Mutating a nanobody against a phage XkdN-like protein

The target is a phage XkdN-like protein: MTQGFDEELESKEEEDKVVSLEEKKKRRPFAYWEVGGQTYKMKLTTQNICRLEDKFKTSLLNVLFGAGSVPPLSVMLTITQAAMLPYNHKIKYEGVQALFDKYCEEGGTQMTFMTDVFMEIYKVSGFFTEDQAEEMDKRLEEAKDQM

The starting nanobody, numbered sequentially along its chain: EVQLVESGGGVVQPGGSLRLSCAASGFTSDDNPVYWYRQAAGIERELIASIIFMGLIYYVKSVKGRFTISRDNSENTMYLQMNSLRAEDTGLYYCAKSKSALAWLLGLDPEDLGYWGQGTLVTVSS

The predicted pose of the binder on its target:
């Protein structure tokens, strides 16, 4: 039972079989934000997506990609708050701002927040397939390597 | 109606420089990804430089350090400054533009969903 990498091979074979048989891709269950020595679980519910779209008067995909503009920090933090709420029921917007300040003290930037934290929320909240999320990861890593 | 028009191509000696321009008409000013491709005779068109999501700049290895892509949204124009030109840089140079940053991020580069110019010829020869 413990010979070599058999457990890793079986895990990969099961994943391959599931993809082959059902044509479904695995999705990551949650996004996580590590800041201030804590790990915060995040995922947008359908209800909170709809509430955010009503608040912003546009789709959340348009918030991310519309006109090629980087979303304002206040918009990113509002969406992050909504994603944290199911798992941090008392989190307020000012609390998310304070976490962002701490994130920056720990070496984070608006750029790394966008790529490493904010976009992970989208990847787990039903906006993209697993293959699309993997392509996004590759494209962002290639762009970072050129910086 | 949307249109991209390249200019600035010509004949230049090895080691020389050229600056290509790509004027966009029918577009509103935006930050959607923009690209330069080149095509040598008998070879598939290749991406050589782009300004992409969040203003990040990409260059293929063969031109990095020699070429500089830029854009001037006030003139709705992008540029390719080509320095230290080599014979292998000879080809037809195209500009292209994505309809959205989403298309780039999902690997649906301008070849699938973008707008293209008709090209400008660059010849590097003695």
């Amino acid at each position: 039972m413990t010979q070599g990498f058999d457990e890793e091979l079986e895990s990969k074979e099961e994943e391959d079989k599931v993809v082959s048989l059902e044509e479904k891709k695995k999705r990551r269950p949650f996004a996580y934000w590590e800041v201030g020595g804590q790990t915060y679980k995040m995922k947008l519910t359908t209800q909170n997506i709809c509430r955010l779209e009503d608040k912003f008067k546009t789709s959340l995909l348009n918030v991310l990609f519309g006109a090629g503009s980087v979303p304002p920090l206040s918009v990113m933090l509002t969406i992050t708050q909504a994603a944290m709420l199911p798992y941090n029921h008392k989190i307020k917007y000012e609390g998310v701002q304070a976490l962002f300040d701490k994130y920056c003290e720990e070496g984070g930037t608006q750029m790394t927040f966008m790529t490493d934290v904010f976009m992970e929320i989208y990847k787990v909240s039903g906006f993209f397939t697993e293959d699309q999320a993997e392509e996004m990861d590759k494209r962002l890593e290639e762009a970072k390597d050129q910086m | 109606e949307v249109q991209l028009v390249e200019s600035g191509g010509g004949v230049v000696q090895p080691g020389g420089s050229l600056r290509l321009s790509c004027a966009a008409s029918g577009f509103t000013s935006d930050d959607n990804p923009v690209y330069w491709y080149r095509q040598a005779a008998g070879i598939e068109r290749e991406l050589i430089a782009s300004i992409i999501f969040m203003g990040l700049i990409y260059y293929v290895k063969s031109v990095k350090g020699r070429f500089t892509i830029s854009r001037d949204n006030s003139e709705n124009t992008m540029y390719l400054q080509m320095n230290s030109l080599r014979a292998e840089d000879t080809g037809l140079y195209y500009c292209a533009k994505s309809k959205s940053a989403l298309a780039w991020l999902l690997g649906l580069d301008p070849e699938d969903l973008g707008y293209w110019g008709q090209g400008t010829l660059v010849t590097v020869s003695s």

All structures and binding outcomes here come from a prediction model, not from measurement.

1. We begin with L106Y, in CDR3, which scores below the starting design. The binder's Leu106 rests against target Gln132 and Met136. With tyrosine, the nanobody cannot be placed reliably, so we have no new contacts to read. A larger, more polar side chain may fit poorly, but that is a guess.

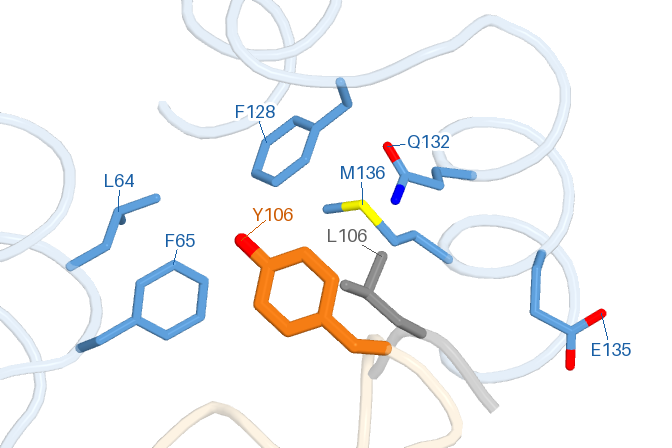
L106Y, with the old side chain gray, the new one orange, and target residues including Phe128, Gln132 and Met136 blue. Only one of the repeated predictions is pictured each time, with dashes for its possible hydrogen bonds; the text counts only contacts that most of the models share.

2. Next come M54F and Y58I together, in CDR2, and the pair scores far above the parent. Phe54 keeps methionine's target partners, Val70, Met111 and Met114, a greasy patch that plausibly suits a rigid ring. Ile58 touches target Ala143 as well as the Gln146 that tyrosine reached. The pose also shifts: binder Asp31 gains a backbone hydrogen bond with target Gly68, while binder Phe53 leaves target Phe65. We cannot divide the credit, and both mutations go forward.

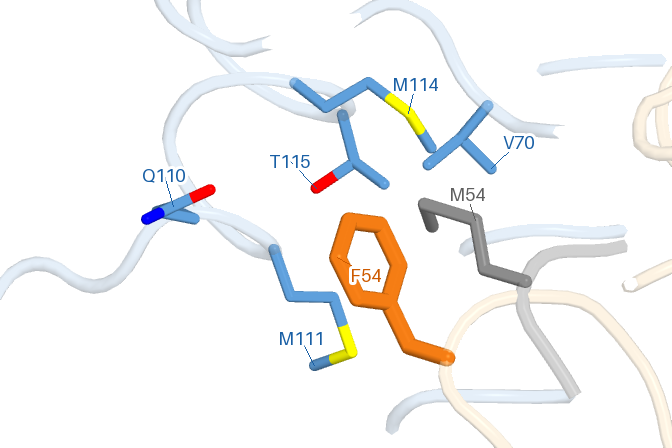
M54F among target Val70, Gln110, Met111, Met114 and Thr115.

3. Combining Y59L in CDR2 with A101R in CDR3 gives a design that scores below the new parent. Leu59 loses tyrosine's backbone hydrogen bond to target Gln146. Where Ala101 lay against target Ser69, arginine hydrogen-bonds to the target backbone at Phe65, Gly66 and Gly68, but binder Asp31 loses its own bond to Gly68. The new bonds apparently do not repay the losses, and either mutation could be responsible.

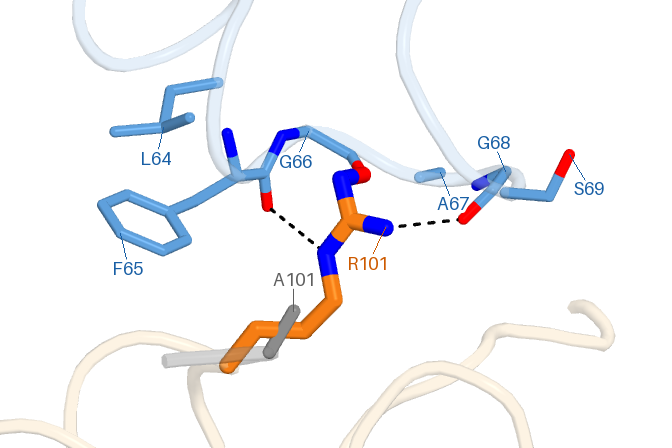
A101R beside target Leu64 through Ser69, with the old binder laid onto the new pose.

4. K99D reverses a charge in CDR3 and scores above the parent. Lys99 has no lasting contact with the target, and aspartate only grazes its Phe65, so direct contacts explain little. Elsewhere, binder Leu105 gains target Met136, and binder Leu108 meets target Phe65 as binder Leu102 leaves it. Perhaps the mutation changes how the loop settles. We keep it.

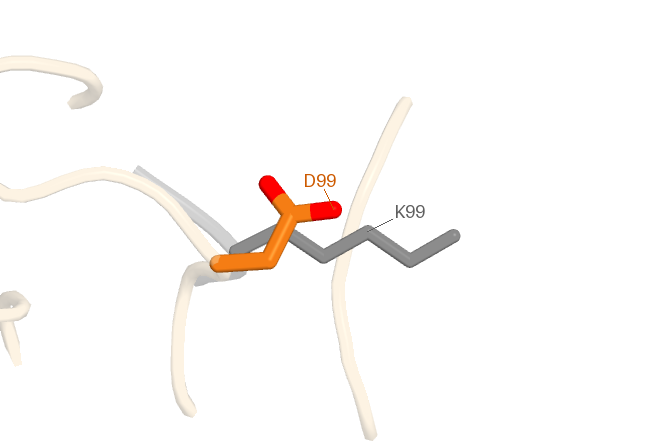
K99D, with no target residue close enough to be drawn.

5. With L56W, in CDR2, the design scores below the parent. Leucine touches target Met147, and tryptophan keeps that partner while adding Met111, Thr115 and Ala143. So covering more surface does not guarantee a better result. The bulky ring may be awkward to accommodate, though the contacts show no clear penalty.

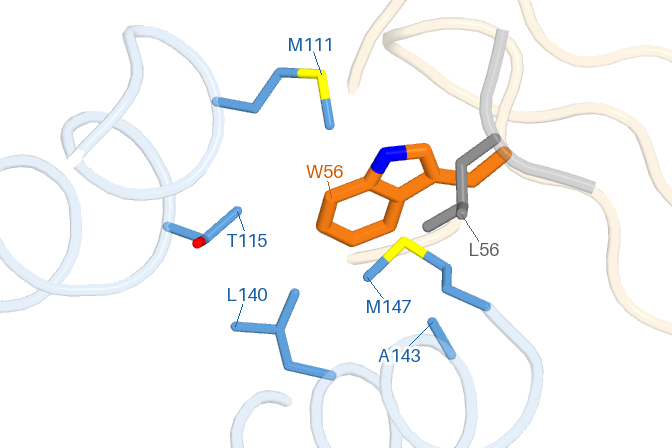
L56W with target Met111, Thr115, Leu140, Ala143 and Met147.

6. Now we take S100R, in CDR3, which scores above the parent. Like serine, arginine hydrogen-bonds to the backbone of target Phe65, but its packing moves from that residue to Gly66 and Ala67. Its binder neighbours, Asp99 and Ala101, form main-chain hydrogen bonds with target Gly68, which binder Asp30 and Asp31 release. The long side chain may help align CDR3 along this target loop. Arg100 joins the parent.

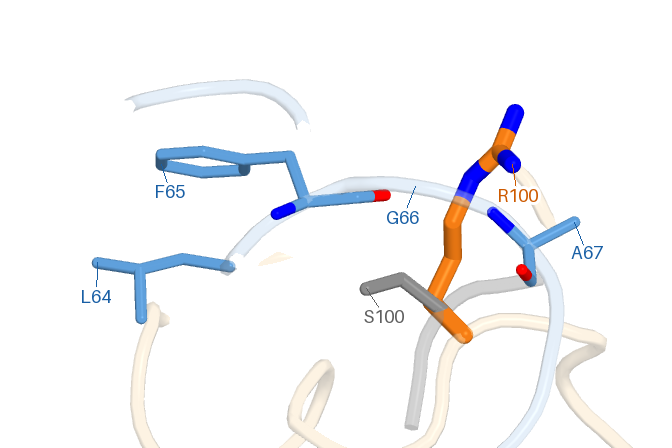
S100R next to target Leu64, Phe65, Gly66 and Ala67.

7. W104Y exchanges one CDR3 aromatic for another, and it scores below the parent. Tyrosine preserves both the backbone hydrogen bond to target Arg139 and the packing against it, but no longer reaches target Ala143. Tryptophan's larger ring system probably spans this turn of helix better.

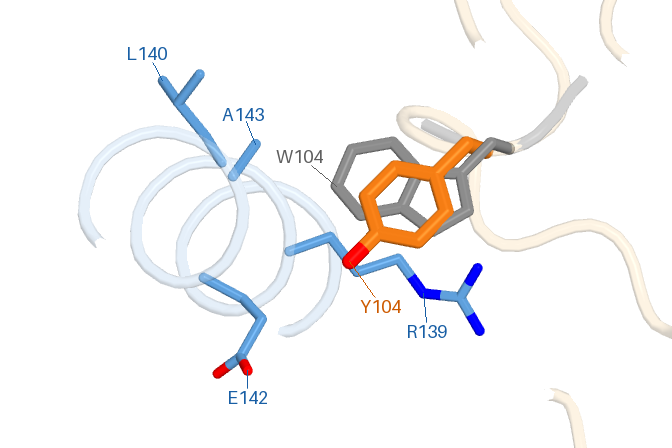
W104Y against target Arg139, Leu140, Glu142 and Ala143.

8. Back at position 100, R100H scores below the parent. Histidine leans on target Phe65 but lacks arginine's hydrogen bond to that backbone and its contact with Gly66 and Ala67. The bonds from binder Asp99 and Ala101 to target Gly68 go too, which supports the idea that arginine helps hold the two loops together.

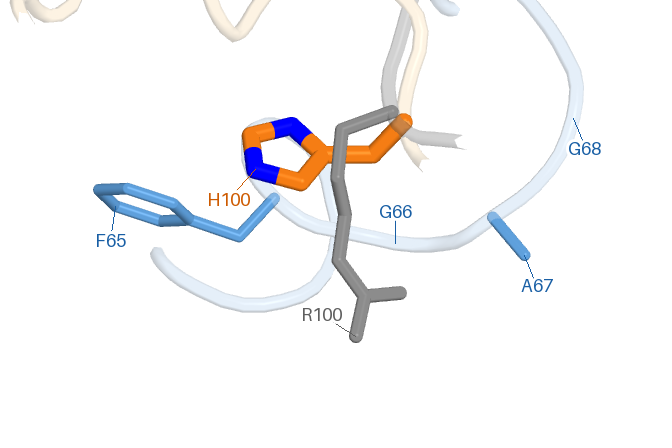
R100H alongside target Phe65, Gly66, Ala67 and Gly68.

9. The next step, G107L in CDR3, scores far below the parent. Glycine only brushes target Arg139, whereas leucine lies against Gln132, Glu135, Met136 and Arg139 on the target. Meanwhile, binder Arg100 loses target Gly66 and Ala67. CDR3 may need glycine's small size or backbone freedom here, so that an added side chain disturbs the rest of the loop.

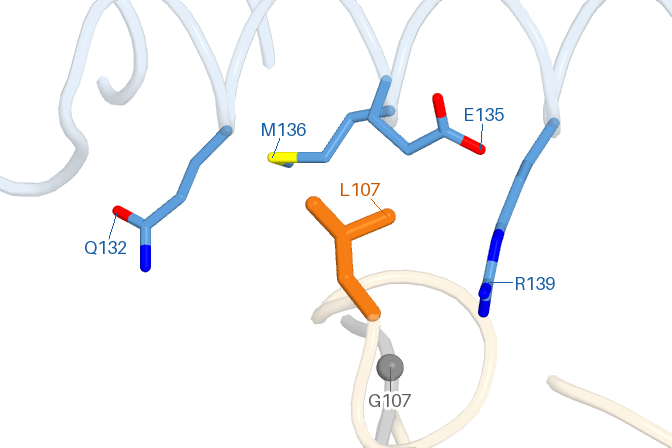
G107L facing target Gln132, Glu135, Met136 and Arg139.

10. We return to CDR2 for L56Y, and the result scores below the parent. Leucine by now touches target Met111 and Met147. Tyrosine keeps both and adds Ala143, while binder Ile58 picks up target Glu142. These gains do not explain the drop, but taken with tryptophan, they suggest that this site prefers a compact aliphatic side chain to a large ring.

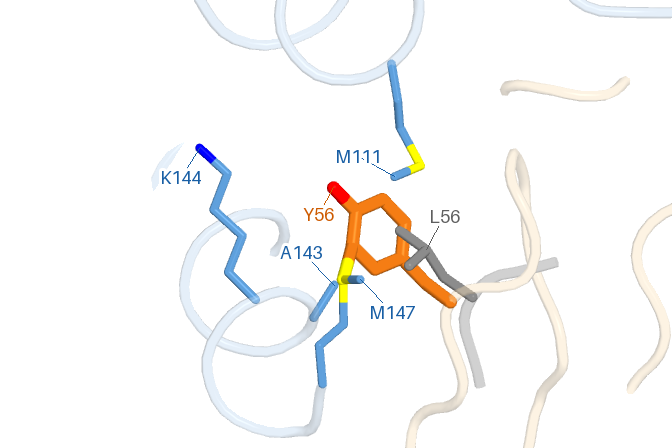
L56Y near target Met111, Ala143, Lys144 and Met147.

11. R100Y and L106F put two aromatics into CDR3, and together they score below the parent. Phe106 retains leucine's current target partners, Leu64, Phe65 and Phe128, and adds Met119 and Met136. Tyr100 behaves like histidine, resting on target Phe65 without arginine's hydrogen bond, and binder Asp99 and Ala101 again let go of target Gly68. That makes R100Y a plausible cause, but L106F is never tested alone.

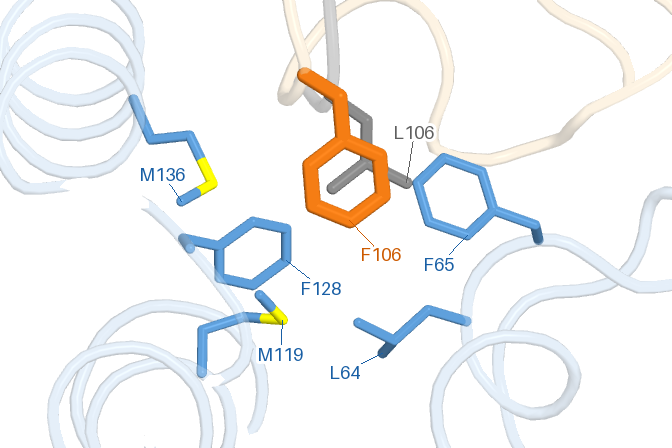
L106F amid target Leu64, Phe65, Met119, Phe128 and Met136.

12. L102N, also in CDR3, scores far below the parent. Leucine sits against target Leu64 and Met114. Asparagine instead hydrogen-bonds to the Leu64 backbone and touches Phe65, while binder Asp99 and Arg100 lose contacts along target Gly66 to Gly68. A polar amide is probably a poor replacement for leucine on this hydrophobic surface, even when it finds a bonding partner.

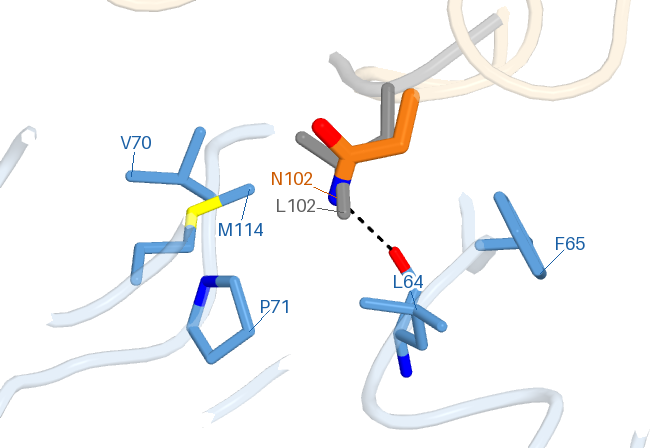
L102N with target Leu64, Phe65, Val70, Pro71 and Met114.

13. When we make I58T, in CDR2, the design scores below the parent. Isoleucine spans target Ala143 and Gln146, while the smaller, more polar threonine reaches only Ala143. Farther away, binder Arg100 slips off target Gly66 and Ala67. Position 58 seems to benefit from enough nonpolar bulk to cover this end of the helix.

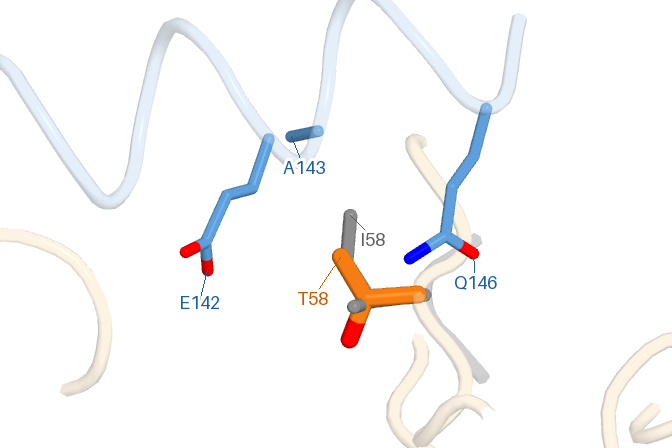
I58T beside target Glu142, Ala143 and Gln146.

14. The CDR3 mutation L105E scores far below the parent. Leucine nestles among target Met119, Met136 and Leu140. The glutamate variant yields no trustworthy placement, so we can reason only from the parent: burying a negative charge among those nonpolar side chains would probably be costly.

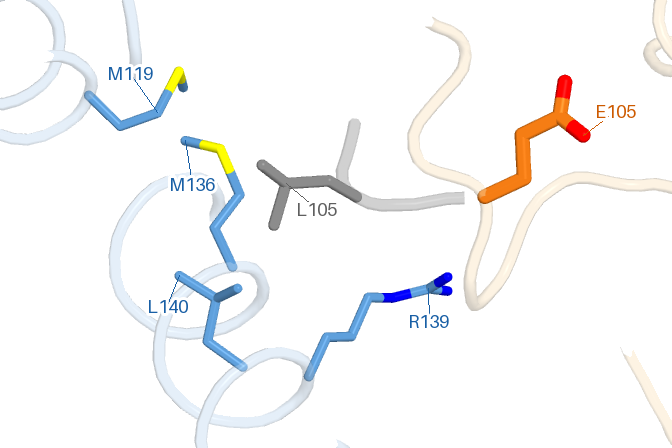
L105E laid onto the earlier design's pose, with target Met119, Met136, Arg139 and Leu140.

15. This step pairs I57K in CDR2 with G114L in CDR3, and it scores below the parent. Binder residue 57 only skims target Gln146 in either form, and binder residue 114 makes no persistent contact before or after. Binder Arg100 does lose target Gly66 and Ala67, so the effect may be indirect, but the contacts cannot assign it to either mutation.

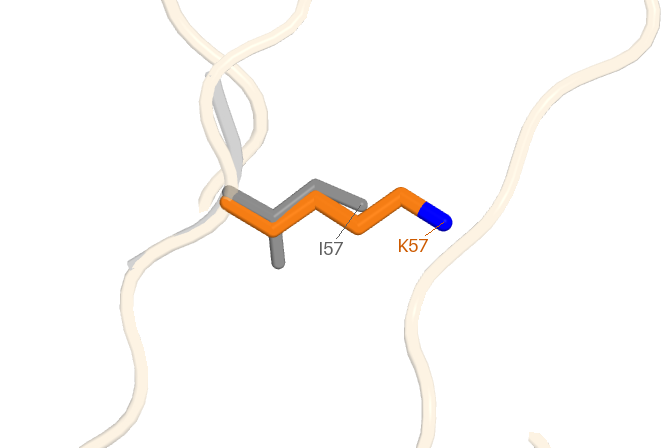
I57K, with no target residue near enough to appear.

16. Y59E, in CDR2, scores about level with the parent. Tyrosine's backbone hydrogen bond to target Gln146 disappears, and glutamate finds no stable partner. Binder Ile58 gains target Glu142, while binder Phe54 and Trp104 shed some packing. The hydrogen bond appears dispensable, but with no clear gain, we retain Tyr59.

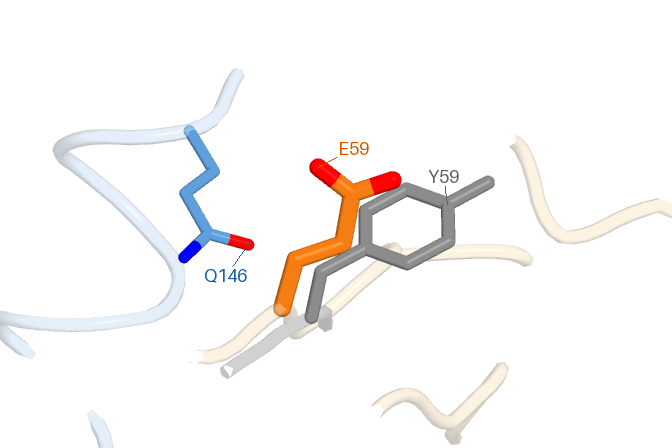
Y59E and target Gln146.

17. In CDR1, N32V scores much the same as the parent. Valine settles against target Gly68, which asparagine hardly reaches, but binder Asp99 loses its bond there, and binder Arg100 trades target Gly66 and Ala67 for Phe65. The gains and losses may cancel, and the parent stands.

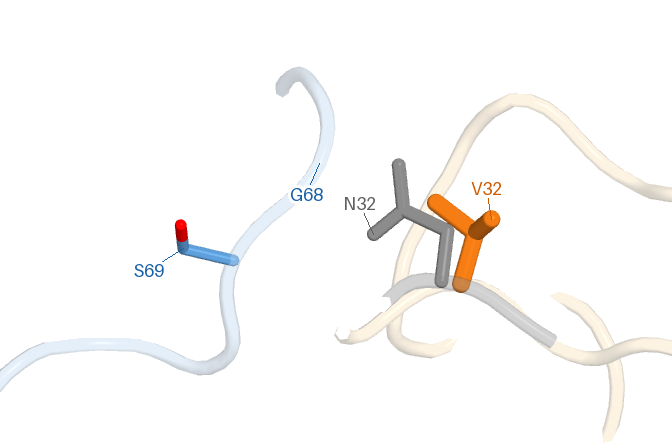
N32V next to target Gly68 and Ser69.

The best design therefore carries M54F, Y58I, K99D and S100R. It scores far above the start, although its predicted interface is only moderately confident.

Here is its sequence: EVQLVESGGGVVQPGGSLRLSCAASGFTSDDNPVYWYRQAAGIERELIASIIFFGLIIYVKSVKGRFTISRDNSENTMYLQMNSLRAEDTGLYYCAKSDRALAWLLGLDPEDLGYWGQGTLVTVSS

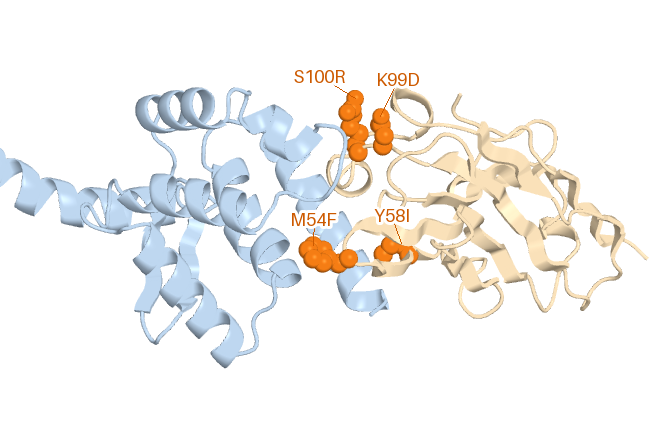
The final complex, with the target pale blue, the binder pale orange, and the side chains changed by M54F, Y58I, K99D and S100R as orange spheres.

So what does this target want? The predictions favor a largely hydrophobic binding surface. In CDR3, Leu102, Leu105, Leu106 and Leu108 cover the target's leucines, methionines and phenylalanines, while Trp104 spans target Arg139 and Ala143. In CDR2, they favor Phe53 and Phe54 around target Met114, with medium-sized aliphatic side chains at 56 and 58 near the target's C-terminus.

They also favor backbone pairing with the target's Phe65 to Gly68 stretch, seen with the binder's Asp99, Arg100 and Ala101. They argue against polar or charged replacements at binder positions 102 and 105, large rings at 56, histidine at 100, smaller side chains at 58 and 104, and bulk in place of Gly107. Extra contacts at one position are worth little in these models unless the rest of the interface holds.